The target here is an SMI1/KNR4 family protein from Pseudomonas, and the sequence shown may be only one domain of it. Many bacterial members of this family are thought to be immunity proteins that neutralize toxins.

Target sequence: MQLPDAYVQMLNSADGFSLQNGVILYSSSELVERNKTLEVDKYASAYLAIGDDSGGRSIMLPLAGKGVYLVDQGSMDSDEFKRIGMSLTDWITDGCVI

The binder is an 82-residue minibinder. Its starting version was the first incumbent, meaning the best design so far, and every step was compared with the incumbent of the moment.

Starting binder sequence: LEHHEKESKEIVELLREVLKELFEEARREGEVEAWVKRGKAVYRIIIQAPRPEKVIANIFKYINGELVKQIILSLKDLEELQ

The two are predicted to dock like this:
């Protein structure tokens, strides 16, 4: 599996963490299991679930291209994705706003 | 088996009967949220079931108000609680 360079850099800097706003970013050790449980390869195969909002919405990163997106885990459908960041780097720099 | 996965199985077993009840409620209502205290831990459970084949459960464990563990369960995981 080929991960975006910015995401690998984030994992190397901080391998999994949570923020006071409820954002959870998954560690490398739980990433595969989380994406399997959410069936991301079935519902949104061009994306990776890198975290969630502690409220049933997943934070989605495209495997290619730019953007960070939010989607209700029960709906997990790219038609329902809401863009929350221009890029992963920008989104993290802005404080992981959701 | 990593330590985290063993703890996850223990939490699911601890909450088994509550999860079964909440799963049934989520299937009727589309979604359910509950807070459950067991000892010093407080568990927030959210189950989303917008359609019969798509169910996701989140279990958030809090100790002294701090999130210490999150478990995500699929429809298959919930059905195995039967």
């Amino acid at each position: 599996m080929q991960l975006p360079d910015a995401y690998v850099q984030m994992l190397n800097s901080a391998d999994g963490f949570s923020l006071q706003n409820g954002v959870i970013l998954y560690s490398s050790s739980e990433l595969v299991e989380r994406n399997k449980t959410l069936e991301v390869d079935k519902y949104a195969s061009a994306y990776l679930a890198i975290g969630d909002d502690s409220g049933g919405r997943s934070i989605m990163l495209p495997l290619a291209g730019k953007g960070v997106y939010l989607v209700d885990q029960g709906s997990m459908d790219s038609d329902e994705f809401k863009r929350i960041g221009m890029s992963l780097t920008d989104w993290i720099t802005d404080g992981c706003v959701i | 088996l990593e330590h985290h996965e063993k703890e996850s199985k223990e939490i699911v077993e601890l909450l088994r009967e509550v999860l079964k009840e909440l799963f049934e409620e989520a299937r009727r209502e589309g979604e359910v949220e509950a807070w459950v205290k067991r000892g010093k831990a407080v568990y927030r459970i959210i189950i989303q079931a917008p359609r019969p084949e798509k169910v996701i459960a989140n279990i958030f464990k809090y100790i002294n108000g701090e999130l210490v563990k999150q478990i995500i369960l699929s429809l298959k995981d919930l059905e195995e609680l039967q």

Nothing below was measured at a bench: the structures and the outcomes are all computed.

The site on the target was mixed. One helix offered charged residues (E33, R34, K36, K42) beside T37, L38 and Y43. Strands added I24, D52 and D72, and loops supplied S54, G55, G56 and the stretch from Q73 to D77. The starting binder met it mostly with its strands. R44, Q48, N58 and Q70 made hydrogen bonds, while I46, I56, F60, L67 and I72 gave greasy contact. P50 and K54, in a loop, sat near G74. Each step names its replacements before the outcome, so you can guess first.

**Step 1: R44→L / P50→Y / N58→F**

On the binder, R44's side chain hydrogen-bonded to the backbone of target S54, P50 rested on G74, and N58 hydrogen-bonded to Q73. The result was a large predicted loss, and the incumbent stayed. The new binder no longer had a trustworthy placement on the target. Leucine and phenylalanine have no polar side-chain groups, so losing the bonds to S54 and Q73 probably contributed.

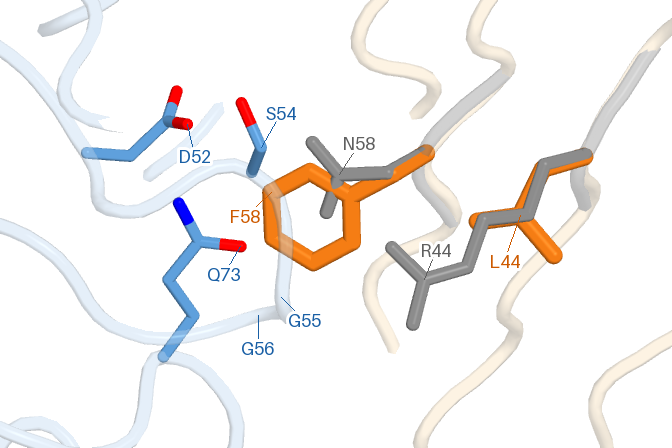
Binder replacements R44→L and N58→F laid onto the earlier pose, old side chains gray, new ones orange and target residues blue, including S54, G55 and Q73. Only one of the repeated predictions is pictured each time, with dashes for its possible hydrogen bonds; only those that persist from model to model count as bonds in the text.

**Step 2: R44→K / N58→Y / L67→M**

This trio revisited the S54 and Q73 contacts and added L67, a strand residue lying against target I24. Again the loss was predicted to be large, and the incumbent was kept. No reliable placement came out. Polarity alone doesn't explain it, since lysine and tyrosine can still hydrogen-bond and methionine is still greasy. The changed side-chain sizes may have mattered.

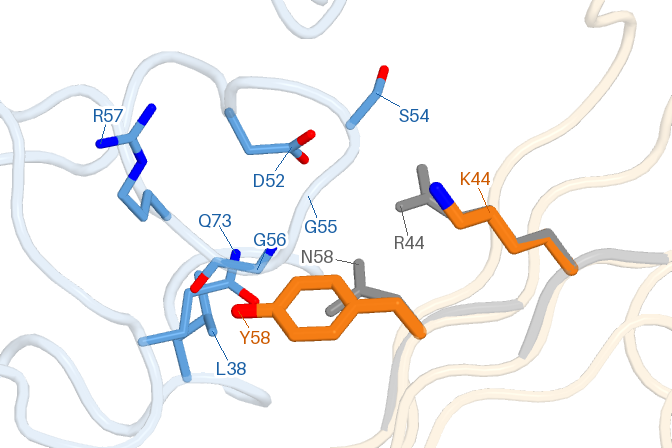
Binder replacements R44→K and N58→Y laid onto the earlier pose, with target residues S54, G55 and Q73 among those drawn.

**Step 3: R44→Y / N58→P / F60→W**

F60, on a strand, covered target I24 and S54; R44 and N58 had the polar roles already described. The replacements brought a large predicted loss and were dropped. The model could not settle the binder on the site. Proline's side chain has no polar group to offer Q73, which is one likely part of the trouble.

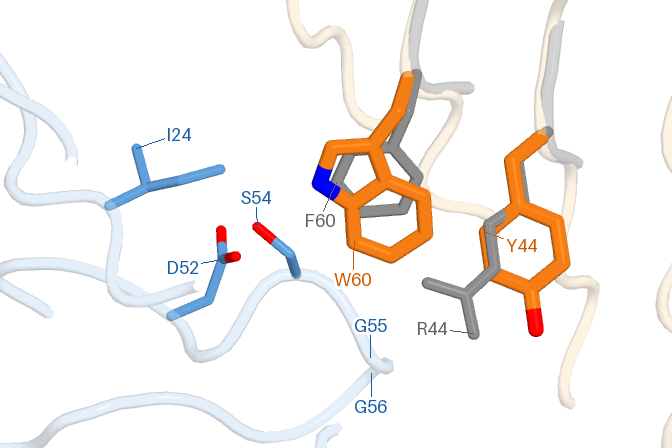
Binder replacements R44→Y and F60→W laid onto the earlier pose, near target residues I24, S54 and G55.

**Step 4: K54→I / F60→P / D77→F**

K54 lay in a loop against target Y43 and G74, F60 covered I24 and S54, and D77, on a binder helix, only just reached T37. A steep loss was predicted, so the incumbent held. The interface could not be modelled with any confidence. Proline lacks phenylalanine's aromatic ring, so I24 probably lost cover, though the other replacements may share the blame.

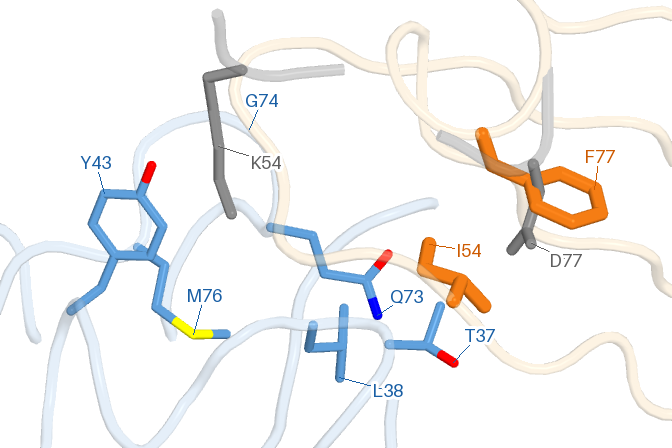
Binder replacements K54→I and D77→F laid onto the earlier pose, with target residues T37, Y43 and G74 among those drawn.

**Step 5: I46→L / I56→T / L73→Q**

All of these were strand residues: I46 sat on target G55, I56 on L38 and Q73, and L73 grazed T37. The set was predicted to be far weaker than the incumbent, which stayed. No dependable contacts remained to read. Threonine is smaller and more polar than isoleucine, so it was probably a poorer partner for L38.

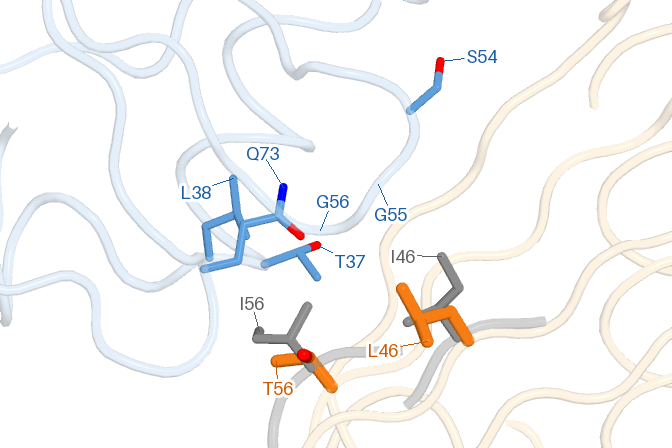
Binder replacements I46→L and I56→T laid onto the earlier pose, near target residues L38, G55 and Q73.

**Step 6: Q48→V / R51→Q / L67→Y**

Q48 was a busy strand residue: its side chain hydrogen-bonded to the backbone of target G56 and to D72. R51, in a loop, brushed Y43, and L67 covered I24. Another large predicted loss followed, and nothing was carried forward. The computed placement fell apart. Valine cannot replace glutamine's hydrogen bonds, a plausible share of the cause.

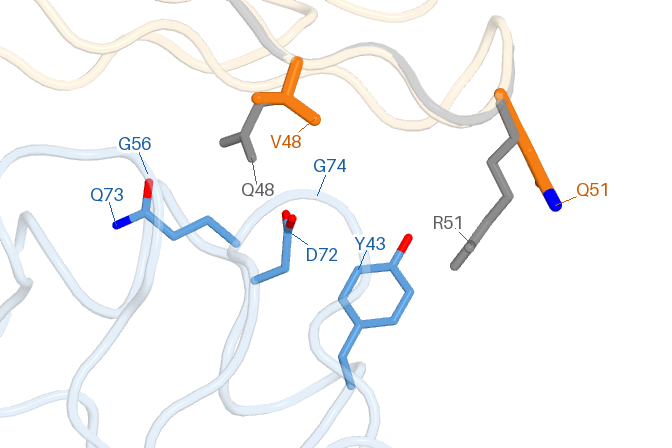
Binder replacements Q48→V and R51→Q laid onto the earlier pose, with target residues Y43, G56 and D72 among those drawn.

**Step 7: Q48→L / K54→L / I72→D**

Here Q48 and K54 changed together with I72, a strand residue resting on target R34 and T37. The predicted loss was large once more; the incumbent remained. The binder had no convincing position on the target. Leucine at 48 gave up the polar contacts with G56 and D72, which likely hurt.

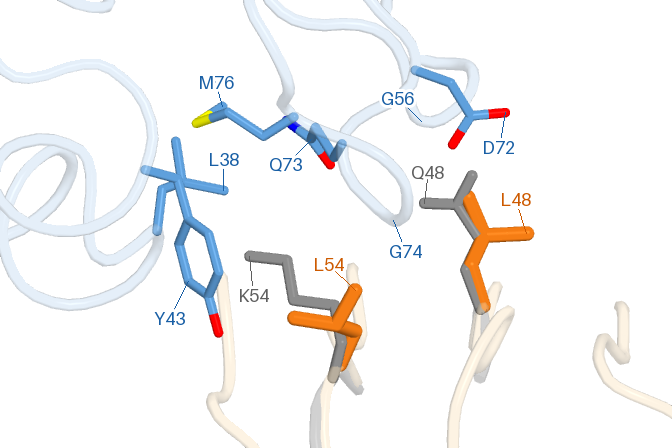
Binder replacements Q48→L and K54→L laid onto the earlier pose, near target residues Y43, G56, D72 and G74.

**Step 8: Q48→Y / E53→Q / F60→L**

Q48 held G56 and D72, F60 covered I24 and S54, and E53, in a loop, was at the edge of Y43's reach. Prediction put this variant far behind, and it was discarded. Its contacts could not be resolved. Tyrosine is much bulkier than glutamine, so it may have crowded the spot beside G56.

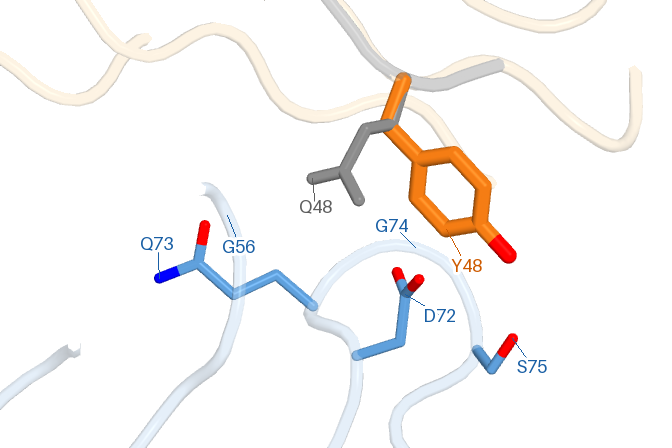
Binder replacement Q48→Y laid onto the earlier pose, with target residues G56, D72 and Q73 among those drawn.

**Step 9: H3→R**

This was a single replacement near the start of the binder, in a loop where H3 had no steady contact with the target. Even so, it came with a large predicted loss, and the incumbent stood. The modelled placement was lost altogether. Nothing in H3's contacts explains so big an effect.

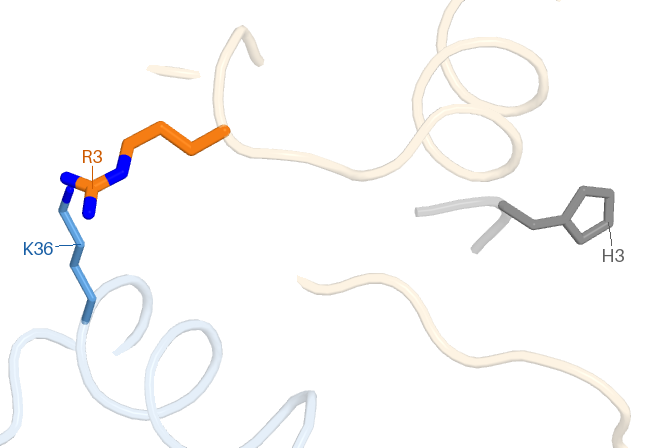
Binder replacement H3→R laid onto the earlier pose, near target residue K36.

**Step 10: P50→K / I56→W / Q70→N**

P50 rested on target G74, and I56 on L38 and Q73. Q70 hydrogen-bonded to R34 through its backbone and to D52. Together the replacements gave a clear predicted gain and became the new incumbent. W56 reached T37, L38, Y43 and Q73, and N70 kept both of Q70's bonds while also touching I24. K50 had no steady contact. Elsewhere, H3 met K36 and H4 bonded with E33. Tryptophan's larger aromatic surface may have helped, but the trio can't be separated here.

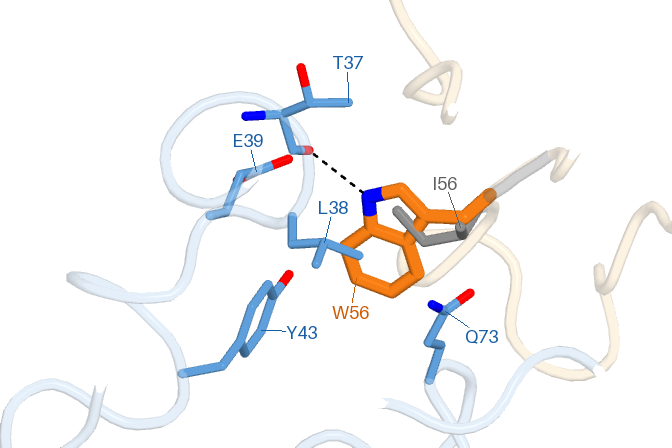
Binder replacement I56→W beside target residues T37, L38, Y43 and Q73.

**Step 11: E5→R / K54→M / I72→V**

E5 sat close to target E30, a like charge. K54 touched Y43 and G74, and its side chain now also bonded to the backbone of M76. I72 covered R34, T37 and L38. This brought a large predicted loss, leaving the incumbent in place. No credible interface formed. Methionine lacks lysine's charge and cannot make its hydrogen bond to M76, a possible factor.

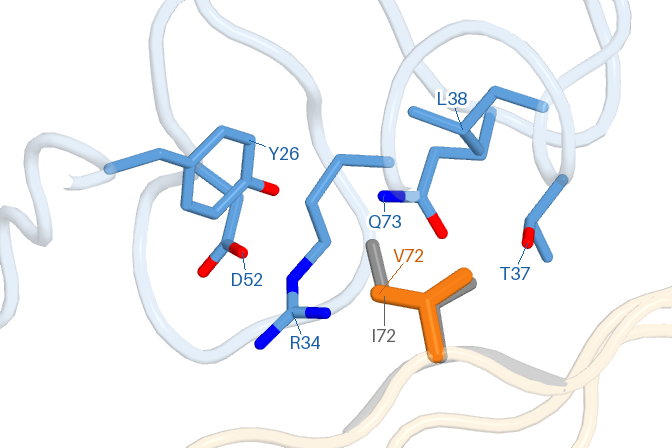
Binder replacement I72→V laid onto the earlier pose, with target residues R34, T37 and L38 among those drawn.

**Step 12: H3→K / K54→R / N70→K**

H3 contacted K36, K54 held the Y43 and G74 area, and N70 bridged R34, D52 and I24. The variant was predicted to be much worse and went no further. Its placement was not believable. Lysine at 3 put a positive charge near K36, and lysine at 70 put one near R34; such repulsion may have contributed.

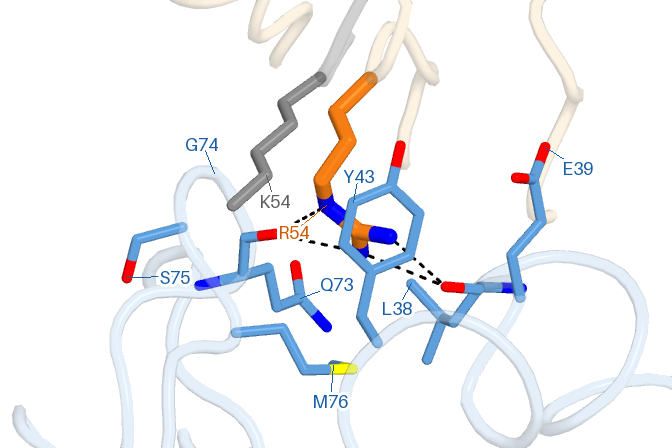
Binder replacement K54→R near target residues Y43, G74 and M76.

**Step 13: I46→L / K54→R / N70→Q**

I46 sat on G55, K54 was as before, and N70 still linked R34 and D52. This time there was a clear predicted gain, and the set was carried forward. L46 stayed on G55, R54 on Y43 and G74, and Q70 kept both hydrogen bonds though not the I24 contact. Q48 also regained contact with G56. Binder E5 and K69 no longer crowded the like charges of E30 and R34, and that relief may have helped. No single replacement earns the credit.

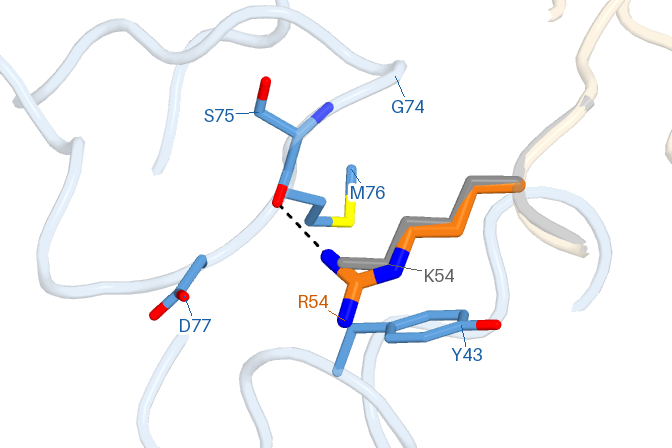
Binder replacement K54→R near target residues Y43, G74, S75 and M76.

**Step 14: H4→F / F60→L / I72→K**

H4 hydrogen-bonded to E33, F60 covered I24 and S54, and I72 lay on R34, T37 and L38. A large loss was predicted, and the incumbent stayed. The contacts could be read this time: K72 formed a salt bridge with D52 and R54 gained hydrogen bonds, but F4 scarcely met E33 and L60 lost I24. Lost greasy cover probably outweighed the new polar contacts.

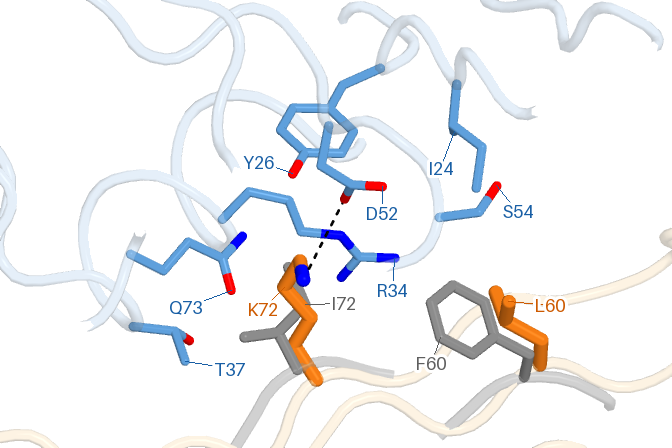
Binder replacements F60→L and I72→K near target residues I24, R34, T37 and D52.

**Step 15: H3→R**

The replacement from step 9 returned, now on an incumbent whose H3 touched K36. The predicted change was negligible, so the incumbent was kept. R3 shifted to E33 and hydrogen-bonded to T37. Arginine's charge suits E33, and trading one edge contact for another plausibly came out even.

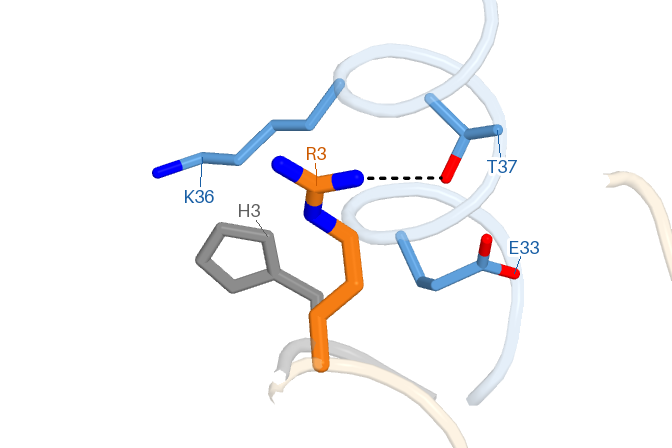
Binder replacement H3→R near target residues E33, K36 and T37.

**Step 16: W56→I**

W56 touched T37, L38, Y43 and Q73, and bonded to the backbone of T37. Going back to isoleucine alone gave a clear predicted gain and a new incumbent. I56 kept only L38 and Q73, but Q48 regained its bond to the backbone of G56 and K50 now met D72. The smaller side chain may have let its neighbors sit better.

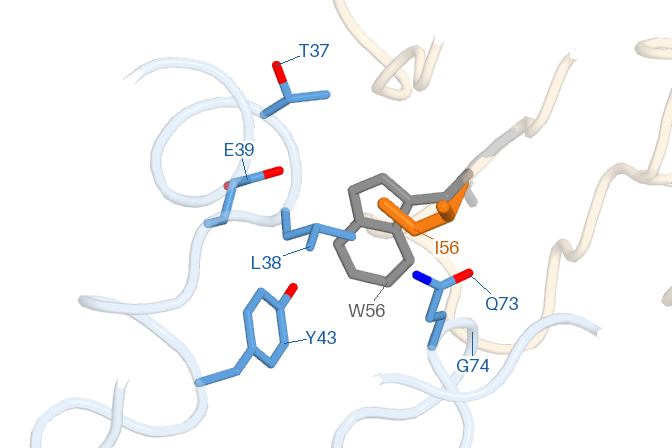
Binder replacement W56→I near target residues T37, L38, Y43 and Q73.

**Step 17: H3→M / R44→V / L67→D**

H3 touched K36, R44 bonded to the backbone of S54, and L67 covered I24. The outcome was a large predicted loss, with the incumbent unchanged. The binder could not be placed with confidence. Aspartate set a negative charge against greasy I24, a likely contributor.

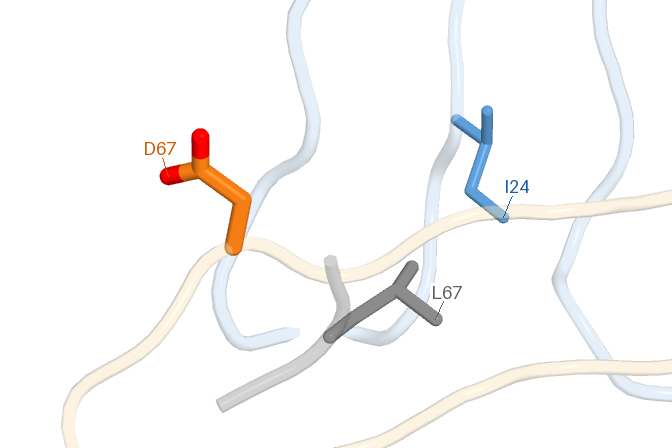
Binder replacement L67→D laid onto the earlier pose, near target residue I24.

**Step 18: R51→D / R54→N / Q70→A**

R51 touched Y43 and S75 and bonded to the backbone of S75. R54 bonded to the backbones of L38 and Q73, and Q70 linked R34 and D52. The set was predicted to be far worse, and the incumbent survived. Its placement was lost. Alanine cannot make a side-chain hydrogen bond to D52, which may be part of the reason.

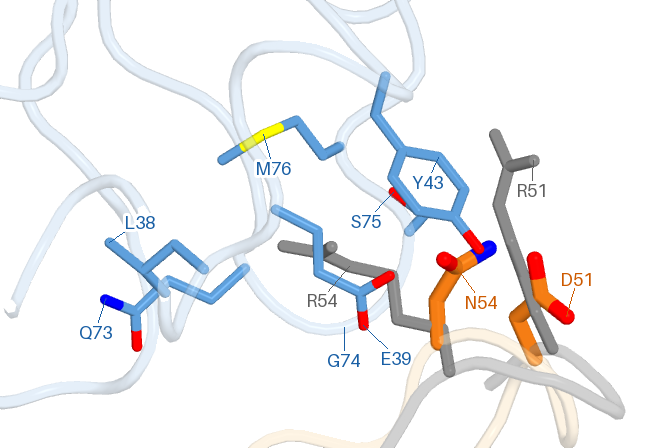
Binder replacements R51→D and R54→N laid onto the earlier pose, with target residues L38, Y43, S75 and M76 among those drawn.

**Where it ended up**

The best design overall was the one from step 16, a large predicted gain over the start. It differed from the start only by I46→L, P50→K and R54 in place of K54, since positions 56 and 70 had returned to their original residues.

Final binder sequence: LEHHEKESKEIVELLREVLKELFEEARREGEVEAWVKRGKAVYRILIQAKRPERVIANIFKYINGELVKQIILSLKDLEELQ

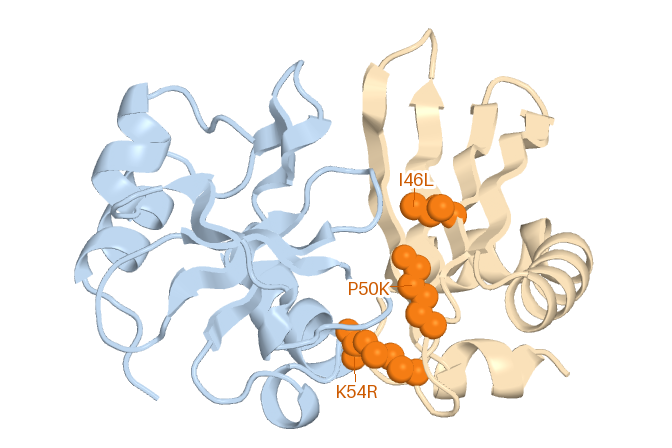
The whole final complex, target pale blue and binder pale orange, with side chains that differ from the start as orange spheres.

**What this target wanted from a binder**

The predictions favored a greasy strand face with polar residues at set points. F60 and L67 covered I24, I72 covered R34 and T37, and I56 met L38 and Q73. Every replacement tried at 60, 67 and 72 sat in a losing set, though always with company. Position 56 is the clearest lesson: isoleucine beat tryptophan when only that residue changed. At 46, leucine appeared in both a losing and a winning set, so it was at least tolerated against G55.

Among the polar positions, Q48 served G56 and D72, and valine, leucine and tyrosine all came with losses. R44 and N58 looked similarly hard to replace, even with other polar residues. Position 70 accepted glutamine or asparagine, which both reached D52, while lysine and alanine fell in losing sets.

In the loop, positive charge looked useful: K50 paired with D72, and R54 reached the backbones of L38 and Q73. Greasy residues at 54 appeared only in losing sets. R51 and E53 also seemed worth keeping, on thinner evidence. Position 3 depended on context, as arginine there was costly early and neutral later.

The predictions advised against putting charge on the greasy face, trading away the hydrogen bonds at 44, 48 and 58, or assuming a bigger side chain is better. Most replacements were tested in groups, so apart from positions 3 and 56, these are leanings rather than isolated effects.